# Fitting an antibody to a charged face of the toxin HicA

How does one binding surface meet positive charge, negative charge and hydrophobic side chains all at once? That is the problem posed by this site on the bacterial toxin HicA, where strands rich in arginine and lysine lie beside a helix bearing carboxylates and leucines.

The target sequence is: MGKKEKILEQARRNPQGLSFDDFESLLLLCRWELKRQRGSHRFWYSPNKYRISIQPMKDGKAKAYQVKQFLETYDRENG

We start from this antibody Fv: VH: EVQLVESGGGLVKPGGSLKLSCTASGFTFSSYDMSWVRQTPEKRLEWVAFIDDEDGETYYPDTVKGRFTISRDNAENTLYLQMSSLKSEDTAIYYCARTKSRSQDYWGLGTTLTVSS VL: DIQMTQSPSSLSASLGGRVTITCKASQDIRFFLAWYQHKPGKGPRLLIHYIDYLQPGIPSRFSGSGSGRDYSFSISNLEPEDVATYYCLQFRTGQSFGAGTKLELK

Predicted structure:
């Protein structure tokens, strides 16, 4: 199982437990583009140019609802 | 085909000023961030200026902050670098570069600035 | 400022051989690492983005790897056109280039 598939499985199983750095690594492995950073906000675009804005929680974890937004878009574009 | 053509380089005395230009073609200029990067005589590459495509925000390293001003004219597909209070350590080849995904993906051939008494 | 320590400063290798160039960052730069080729009289050319993403048109004999602070760039099956200076770039915070590695053929 490759690195993308391992992180993706973790994101589906436990989005609350995913680190922000691992979330951004997953976006990159899925060929999303980081267009811009504004303060703590990171703007990522899917291959089909759908935009999400993400930011870390204080403890360095990803926000679960943002991970879920990504998963919905990913499944729609790859389903 | 992406093309970036720099101009305006020359010989300037310390304390002088010079404005570089870069004409872009082959892409939608207004949709890209742009940068100036220089190569010193020692062959080191140094980023010197960045301008955002959305808000026109600019960023500079401390070495040139206050002396260099990047600007763009999207109607003319042209990027500028206004340099003032020039020092001998500013001697370099200056490259115009398109920025995508936060790194430079296309560069021009460069224009040379020499700062010498 | 993030400092990039690139090594070696120069190297010489045979046609068909393999070389490896390294960059060490002064702090964690995650995936914000690119590799450039620079030949005299031309602008630098982006070869690899985000550690190991080959740019379109770049041969697969170029590769990158690494994480954290330690990154490597390799060329296999060396060809005459690979004679150039190679630079790493960190772009996590500002931008900082390595000092460059001049590649020559024996």
């Amino acid at each position: 199982m490759g690195k993308k598939e391992k992180i993706l499985e973790q994101a589906r199983r436990n989005p609350q437990g995913l680190s922000f750095d691992d979330f951004e690594s997953l976006l990159l492995l899925c060929r999303w583009e980081l267009k811009r950073q504004r303060g703590s906000h990171r703007f990522w675009y899917s291959p089909n140019k759908y935009r999400i804005s993400i930011q870390p929680m204080k403890d360095g974890k990803a926000k679960a609802y943002q991970v879920k937004q990504f998963l919905e878009t990913y499944d729609r574009e790859n389903g | 085909e992406v093309q970036l053509v720099e101009s305006g380089g020359g010989l300037v005395k310390p304390g002088g000023s010079l404005k570089l230009s870069c004409t872009a073609s082959g892409f939608t200029f207004s949709s890209y961030d742009m940068s100036w990067v220089r190569q010193t005589p020692e062959k080191r590459l140094e980023w010197v200026a960045f301008i955002d495509d959305e808000d026109g925000e600019t960023y500079y390293p401390d070495t040139v902050k206050g002396r260099f001003t990047i600007s763009r004219d999207n109607a003319e597909n042209t990027l500028y670098l206004q340099m003032s209070s020039l020092k001998s350590e500013d001697t370099a080849i200056y490259y115009c570069a398109r920025t995508k995904s936060r790194s430079q993906d296309y560069w021009g051939l460069g224009t040379t600035l020499t700062v010498s008494s | 400022d993030i400092q990039m320590t690139q090594s070696p400063s120069s190297l010489s290798a045979s046609l068909g051989g393999r070389v490896t160039i390294t960059c060490k960052a002064s702090q964690d730069i995650r995936f914000f690492l690119a590799w450039y080729q620079h030949k005299p009289g031309k602008g630098p050319r982006l070869l690899i983005h985000y550690i190991d993403y080959l740019q379109p048109g770049i041969p697969s004999r170029f590769s990158g790897s690494g994480s954290g602070r330690d990154y490597s760039f390799s060329i296999s099956n060396l060809e005459p056109e690979d004679v150039a200076t190679y630079y790493c770039l960190q772009f996590r915070t500002g931008q900082s280039f390595g000092a460059g590695t001049k590649l020559e053929l024996k």

Numbering runs sequentially along each chain. At the outset, acidic residues in heavy-chain CDR-H1 and CDR-H2 face target K35, R36 and R38, while CDR-H3 meets target E33, L34 and Q37. The light chain covers the target's helix around D21, E24 and L28.

Each mutant is compared with the incumbent, the best design so far. All structures and outcomes here come from computation, and none has been measured.

## 1. Heavy-chain R102G

Heavy-chain R102, in CDR-H3, rests against target L34 and Q37 and hydrogen-bonds to Q37. With glycine in its place, predicted affinity decreases, and we keep the starting design.

Glycine only grazes target R36. Over in CDR-H2, heavy-chain D52 loses its salt bridges to target R36 and R38, and heavy-chain E54 stops packing against R36. The long side chain may therefore help to seat more than its own loop.

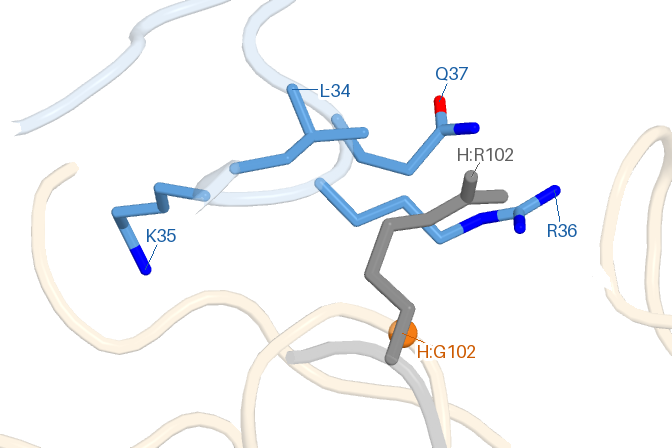
Heavy-chain R102G beside target L34, K35, R36 and Q37, with the old side chain gray, the new one orange and the target blue. The close-ups each come from a single predicted structure, whose polar contacts are dashed; only those that persist from model to model count as bonds in the text.

## 2. Heavy-chain K100S / light-chain Y53R

Heavy-chain K100 just brushes target E33, while light-chain Y53, in CDR-L2, lies against target L28 and hydrogen-bonds to its backbone. This mutant ranks worse and is set aside.

The serine finds no stable partner. The arginine preserves the contacts with target L28 but brings positive charge near target R31. Repulsion there is plausible, though we cannot separate the two swaps.

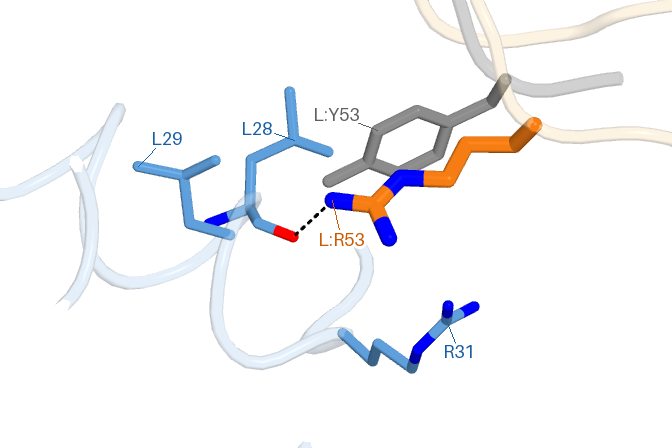
Light-chain Y53R with target L28, L29 and R31.

## 3. Heavy-chain K100N

Now heavy-chain K100, with its marginal contact to target E33, changes alone to asparagine. The swap is predicted to be severely damaging, so lysine stays.

The model cannot place this antibody reliably, which leaves no new contacts to inspect. Losing so light a touch hardly explains the result; perhaps the lysine supports the shape of CDR-H3.

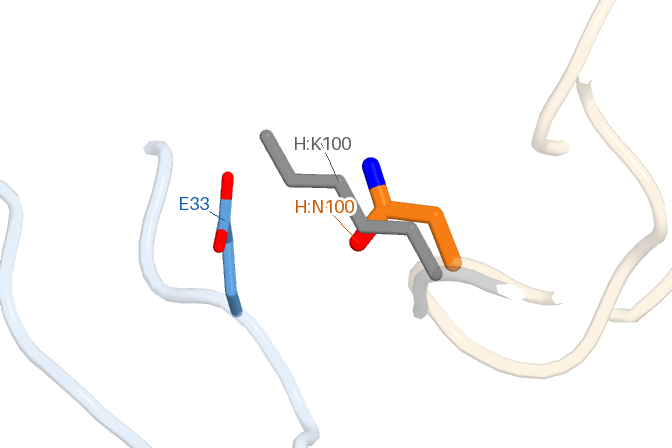
The site of heavy-chain K100N near target E33.

## 4. Heavy-chain S101H

Next door, heavy-chain S101 hydrogen-bonds to target E33, and here it becomes histidine. Predicted affinity decreases sharply, and the incumbent stands.

Again, no dependable binding geometry emerges. A reasonable guess is that an imidazole ring is too bulky for a place where a small hydroxyl meets the target strand.

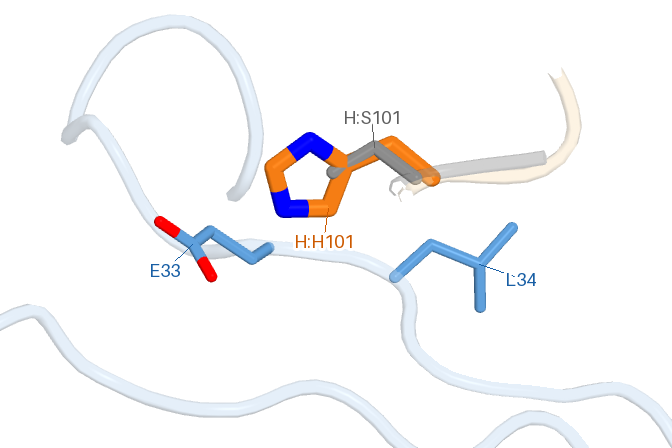
The site of heavy-chain S101H near target E33 and L34.

## 5. Heavy-chain E57R

Heavy-chain E57, in CDR-H2, scarcely reaches target R38, and this swap reverses its charge. The modelled interface improves, making this mutant the incumbent.

The new arginine lies against target R38 despite their like charges. Guanidinium groups can stack, and nearby heavy-chain carboxylates may offset the repulsion. Added packing seems to be worth more here than an acid that forms no salt bridge.

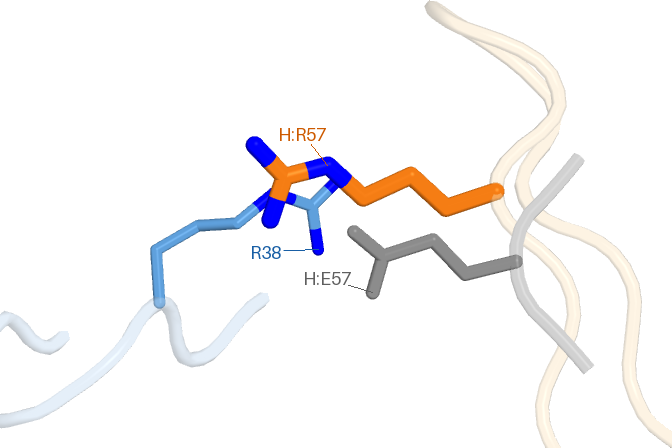
Heavy-chain E57R with target R38.

## 6. Heavy-chain Y59K

Heavy-chain Y59 hydrogen-bonds to that same target R38. Putting lysine there leaves predicted affinity about the same, and the incumbent keeps its tyrosine.

The lysine makes no lasting contact with the target. Since the swap is predicted to be tolerated, that hydrogen bond probably contributes little.

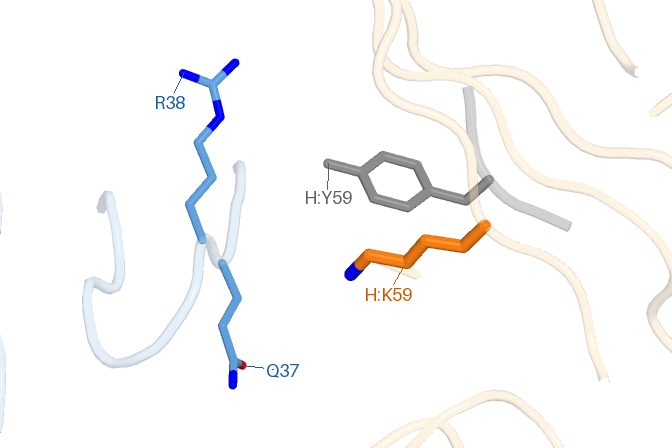
Heavy-chain Y59K with target Q37 and R38.

## 7. Light-chain R30K/Y53L

Light-chain R30, in CDR-L1, forms salt bridges with target D21 and E24 and hydrogen-bonds to the D21 backbone. Light-chain Y53 touches target L28 and R31 and bonds to the L28 backbone. Together, the swaps are predicted to diminish binding greatly, and neither is kept.

Lysine holds on to target D21 but loses its backbone and E24, while leucine makes no steady contact. Heavy-chain S101 also lets go of target E33, and light-chain F31 of target W44. Preserving charge or hydrophobicity alone may fall short where reach and hydrogen bonding matter.

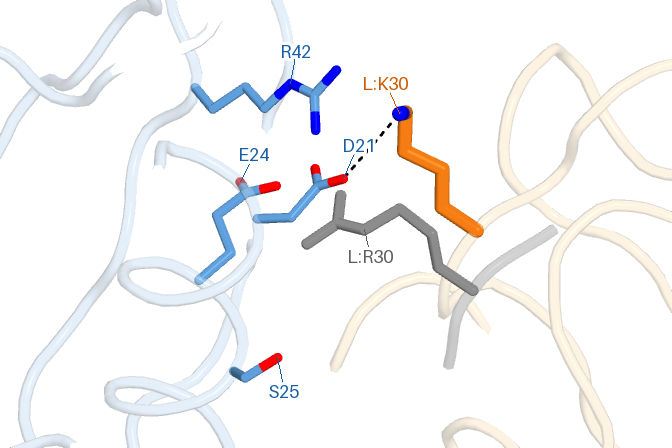
Light-chain R30K with target D21, E24, S25 and R42.

## 8. Heavy-chain E54G / light-chain F32Y

Heavy-chain E54 lies along target R36 and forms a salt bridge with it; light-chain F32 sits against target L34. The mutant ranks far worse, leaving the incumbent in place.

Tyrosine retains target L34 and adds hydrogen bonds to target E24 and R42, but glycine gives up R36. The lost salt bridge may outweigh those gains, or the hydroxyl may be costly to bury.

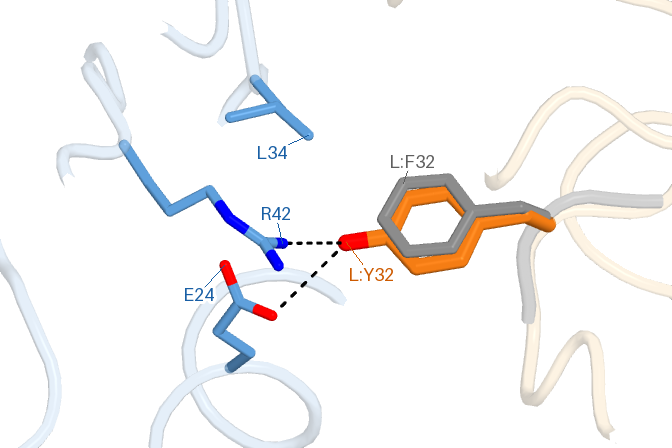
Light-chain F32Y with target E24, L34 and R42.

## 9. Heavy-chain D55G

Heavy-chain D55 pairs with target R38 through a salt bridge. Trimming it to glycine is predicted to be highly damaging, so we retain aspartate.

No trustworthy pose is found. The likely cost is the missing carboxylate, although glycine could also loosen the CDR-H2 turn.

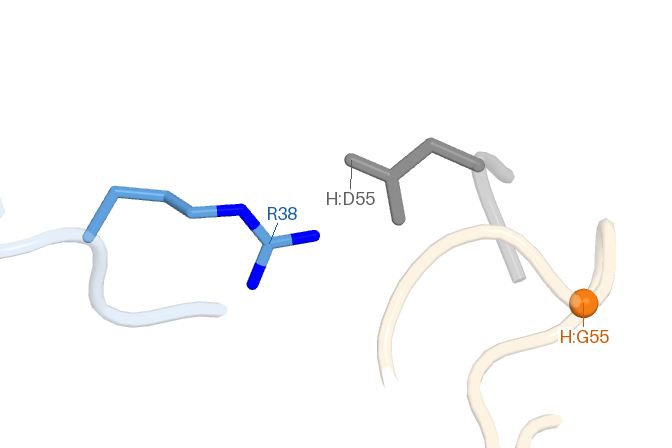
Heavy-chain D55G, laid onto the earlier design's pose, with target R38.

## 10. Heavy-chain R102W

In the incumbent, heavy-chain R102 leans on target L34. What happens with tryptophan? The modelled interface deteriorates, and arginine remains.

The indole packs against target L34 and R36, and heavy-chain K100 gains packing with target E33, so the contacts do not explain the decline. Taken with the glycine mutant, this suggests that bulk alone cannot replace arginine's flexible, polar side chain.

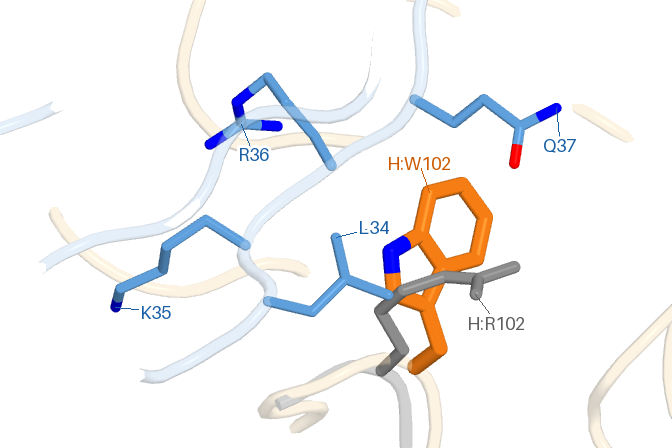
Heavy-chain R102W with target L34, K35, R36 and Q37.

## 11. Heavy-chain F50R/E54D

Heavy-chain F50 has no regular target partner, while heavy-chain E54 packs and pairs with target R36. These swaps are predicted to boost binding, and both join heavy-chain E57R in the incumbent.

The shorter acid now forms salt bridges with target R36 and R38. The new arginine sits near the like charge of target R36, and heavy-chain S101 loses its hydrogen bond to target E33. Better carboxylate placement is an attractive explanation, but neither swap is tested alone.

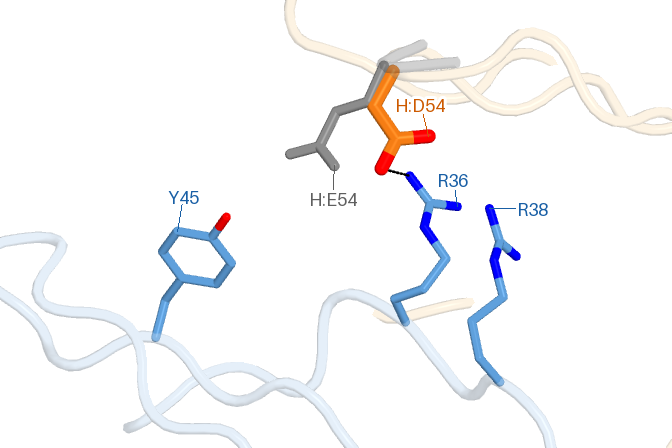
Heavy-chain E54D with target R36, R38 and Y45.

## 12. Light-chain R30G/Y53D

We return to light-chain R30, paired with target D21 and E24, and light-chain Y53, resting on target L28 and R31. With glycine and aspartate there, predicted affinity decreases steeply, and both swaps are dropped.

Glycine has no firm contact. Aspartate gains a salt bridge to target R31 but abandons L28. The new charge pair apparently cannot repay what is lost along the helix, though each swap's share is unknown.

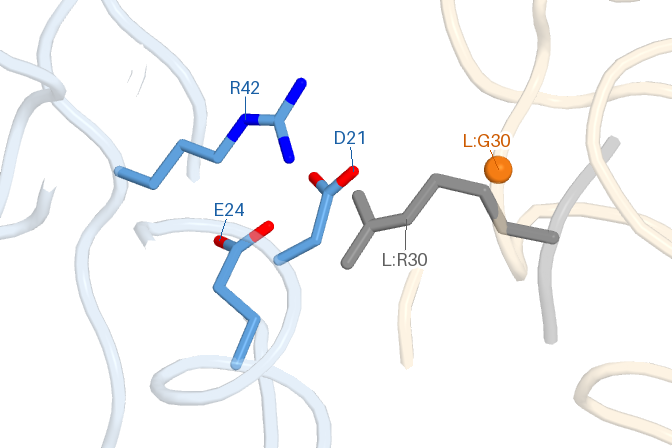
Light-chain R30G with target D21, E24 and R42.

## 13. Light-chain F31P/R92K

Light-chain F31 nestles against target E24, L28 and W44, whereas light-chain R92, in CDR-L3, only skims target Q37. The modelled interface deteriorates badly, so the incumbent is unchanged.

Neither new residue engages the target consistently. Light-chain R30 also loses its salt bridge to target E24, and light-chain Y53 its bond to the target L28 backbone. Proline is the likelier cause, since it removes the aromatic ring and constrains the loop, but the lysine may contribute.

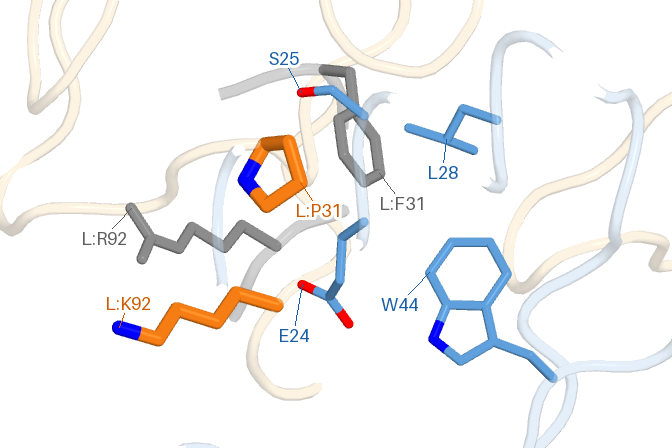
Light-chain F31P/R92K with target E24, S25, L28 and W44.

## 14. Heavy-chain D33S/R102S

Heavy-chain D33, in CDR-H1, forms salt bridges with target K35 and R36, and heavy-chain R102 now packs and hydrogen-bonds with target Q37. Serine at both positions ranks far worse and is not carried forward.

Heavy-chain S33 hardly reaches target R36, and heavy-chain S102 touches target Q37 without the hydrogen bond. New backbone hydrogen bonds appear elsewhere, to target L34 and Q37, but seemingly cannot make up for the two charged side chains.

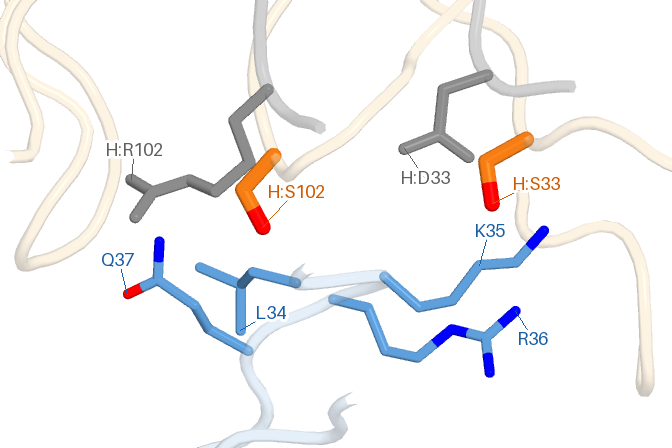
Heavy-chain D33S/R102S with target L34, K35, R36 and Q37.

## 15. Light-chain Y50Q

Light-chain Y50, in CDR-L2, presses against target L28. Glutamine here is predicted to diminish binding, so tyrosine stays.

Glutamine still touches target L28, but neighbouring light-chain Y53 loses both its packing and its backbone hydrogen bond there. The ring at position 50 may help hold that neighbour against the helix.

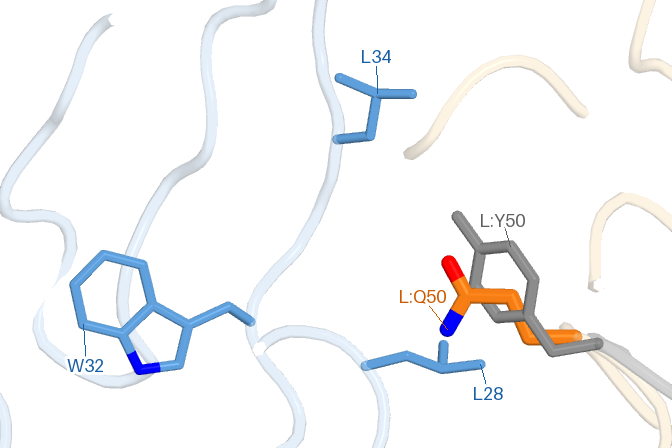
Light-chain Y50Q with target L28, W32 and L34.

## 16. Heavy-chain D55S / light-chain F32N

Heavy-chain D55 supplies a salt bridge to target R38, and light-chain F32 covers target L34. Predicted affinity decreases greatly with this pair, and we keep neither swap.

The model settles on no reliable arrangement. This echoes heavy-chain D55G and fits a need for the acid, although removing an aromatic partner for target L34 could also matter.

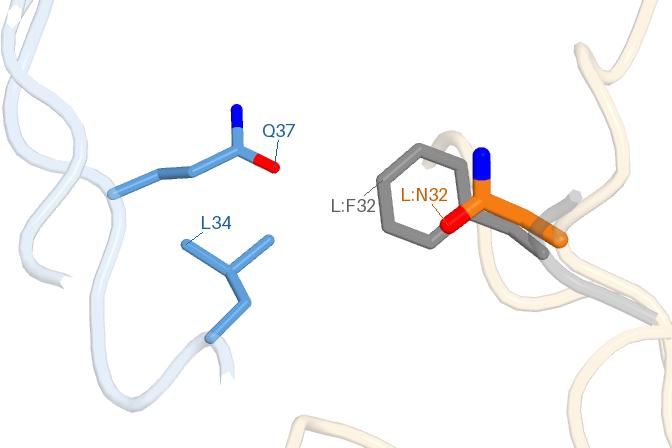
Light-chain F32N, laid onto the earlier design's pose, with target L34 and Q37.

## 17. Heavy-chain T99I

Heavy-chain T99, at the base of CDR-H3, makes no sustained target contact. Isoleucine is predicted to be advantageous, and this mutant becomes the incumbent.

The isoleucine makes no such contact either. However, heavy-chain S101 now hydrogen-bonds to target E33 through side-chain and backbone contacts, while heavy-chain R102 comes near the like charge of target R36. The benefit is probably indirect, with a more hydrophobic branched residue settling the loop.

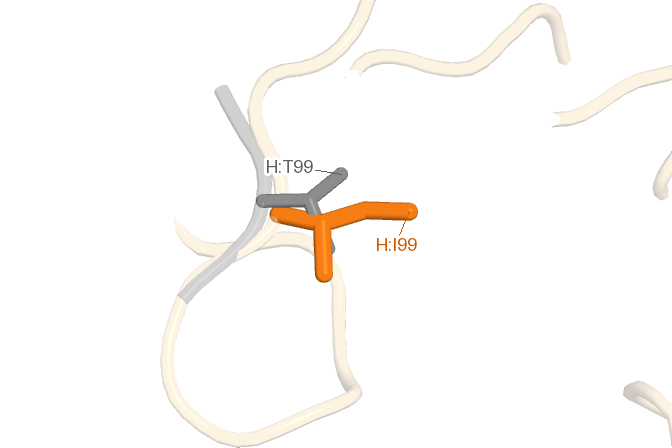
Heavy-chain T99I, with no target residue close enough to be drawn.

## What this target wants from a binder

The best design overall carries heavy-chain F50R/E54D/E57R/T99I and an unchanged light chain. It ranks far better than the start, and its interface is predicted with confidence.

Its sequence is: VH: EVQLVESGGGLVKPGGSLKLSCTASGFTFSSYDMSWVRQTPEKRLEWVARIDDDDGRTYYPDTVKGRFTISRDNAENTLYLQMSSLKSEDTAIYYCARIKSRSQDYWGLGTTLTVSS VL: DIQMTQSPSSLSASLGGRVTITCKASQDIRFFLAWYQHKPGKGPRLLIHYIDYLQPGIPSRFSGSGSGRDYSFSISNLEPEDVATYYCLQFRTGQSFGAGTKLELK

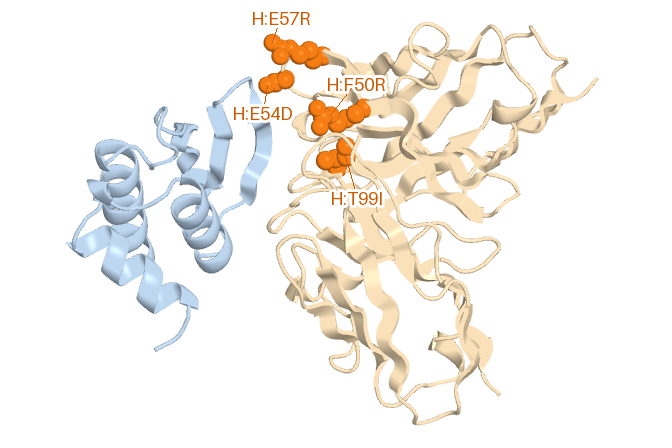
The whole final complex, with the target pale blue, the antibody pale orange and side chains that differ from the start as orange spheres.

Opposite target K35, R36 and R38, the predictions favor a cluster of aspartates at heavy-chain 33 and 52 through 55. The most direct evidence is for position 55; positions 33 and 54 change only in pairs, and 52 and 53 are supported by contacts alone. At the cluster's edge, heavy-chain 57 favors an arginine that packs against target R38, and heavy-chain 59 tolerates lysine. The separate value of heavy-chain R50 is unknown.

In heavy-chain CDR-H3, the predictions favor isoleucine at 99, lysine at 100, a small hydroxyl at 101 facing target E33, and arginine at 102 near target L34 and Q37.

On the light chain, they favor arginine at 30 for target D21 and E24, and aromatic rings at 31, 32, 50 and 53 over target L28, L34 and W44. Of these light-chain positions, only 50 is tested alone.

They argue against stripping out acids that form salt bridges, crowding heavy-chain 101, or trading away the light-chain rings, even when a replacement offers a new polar contact.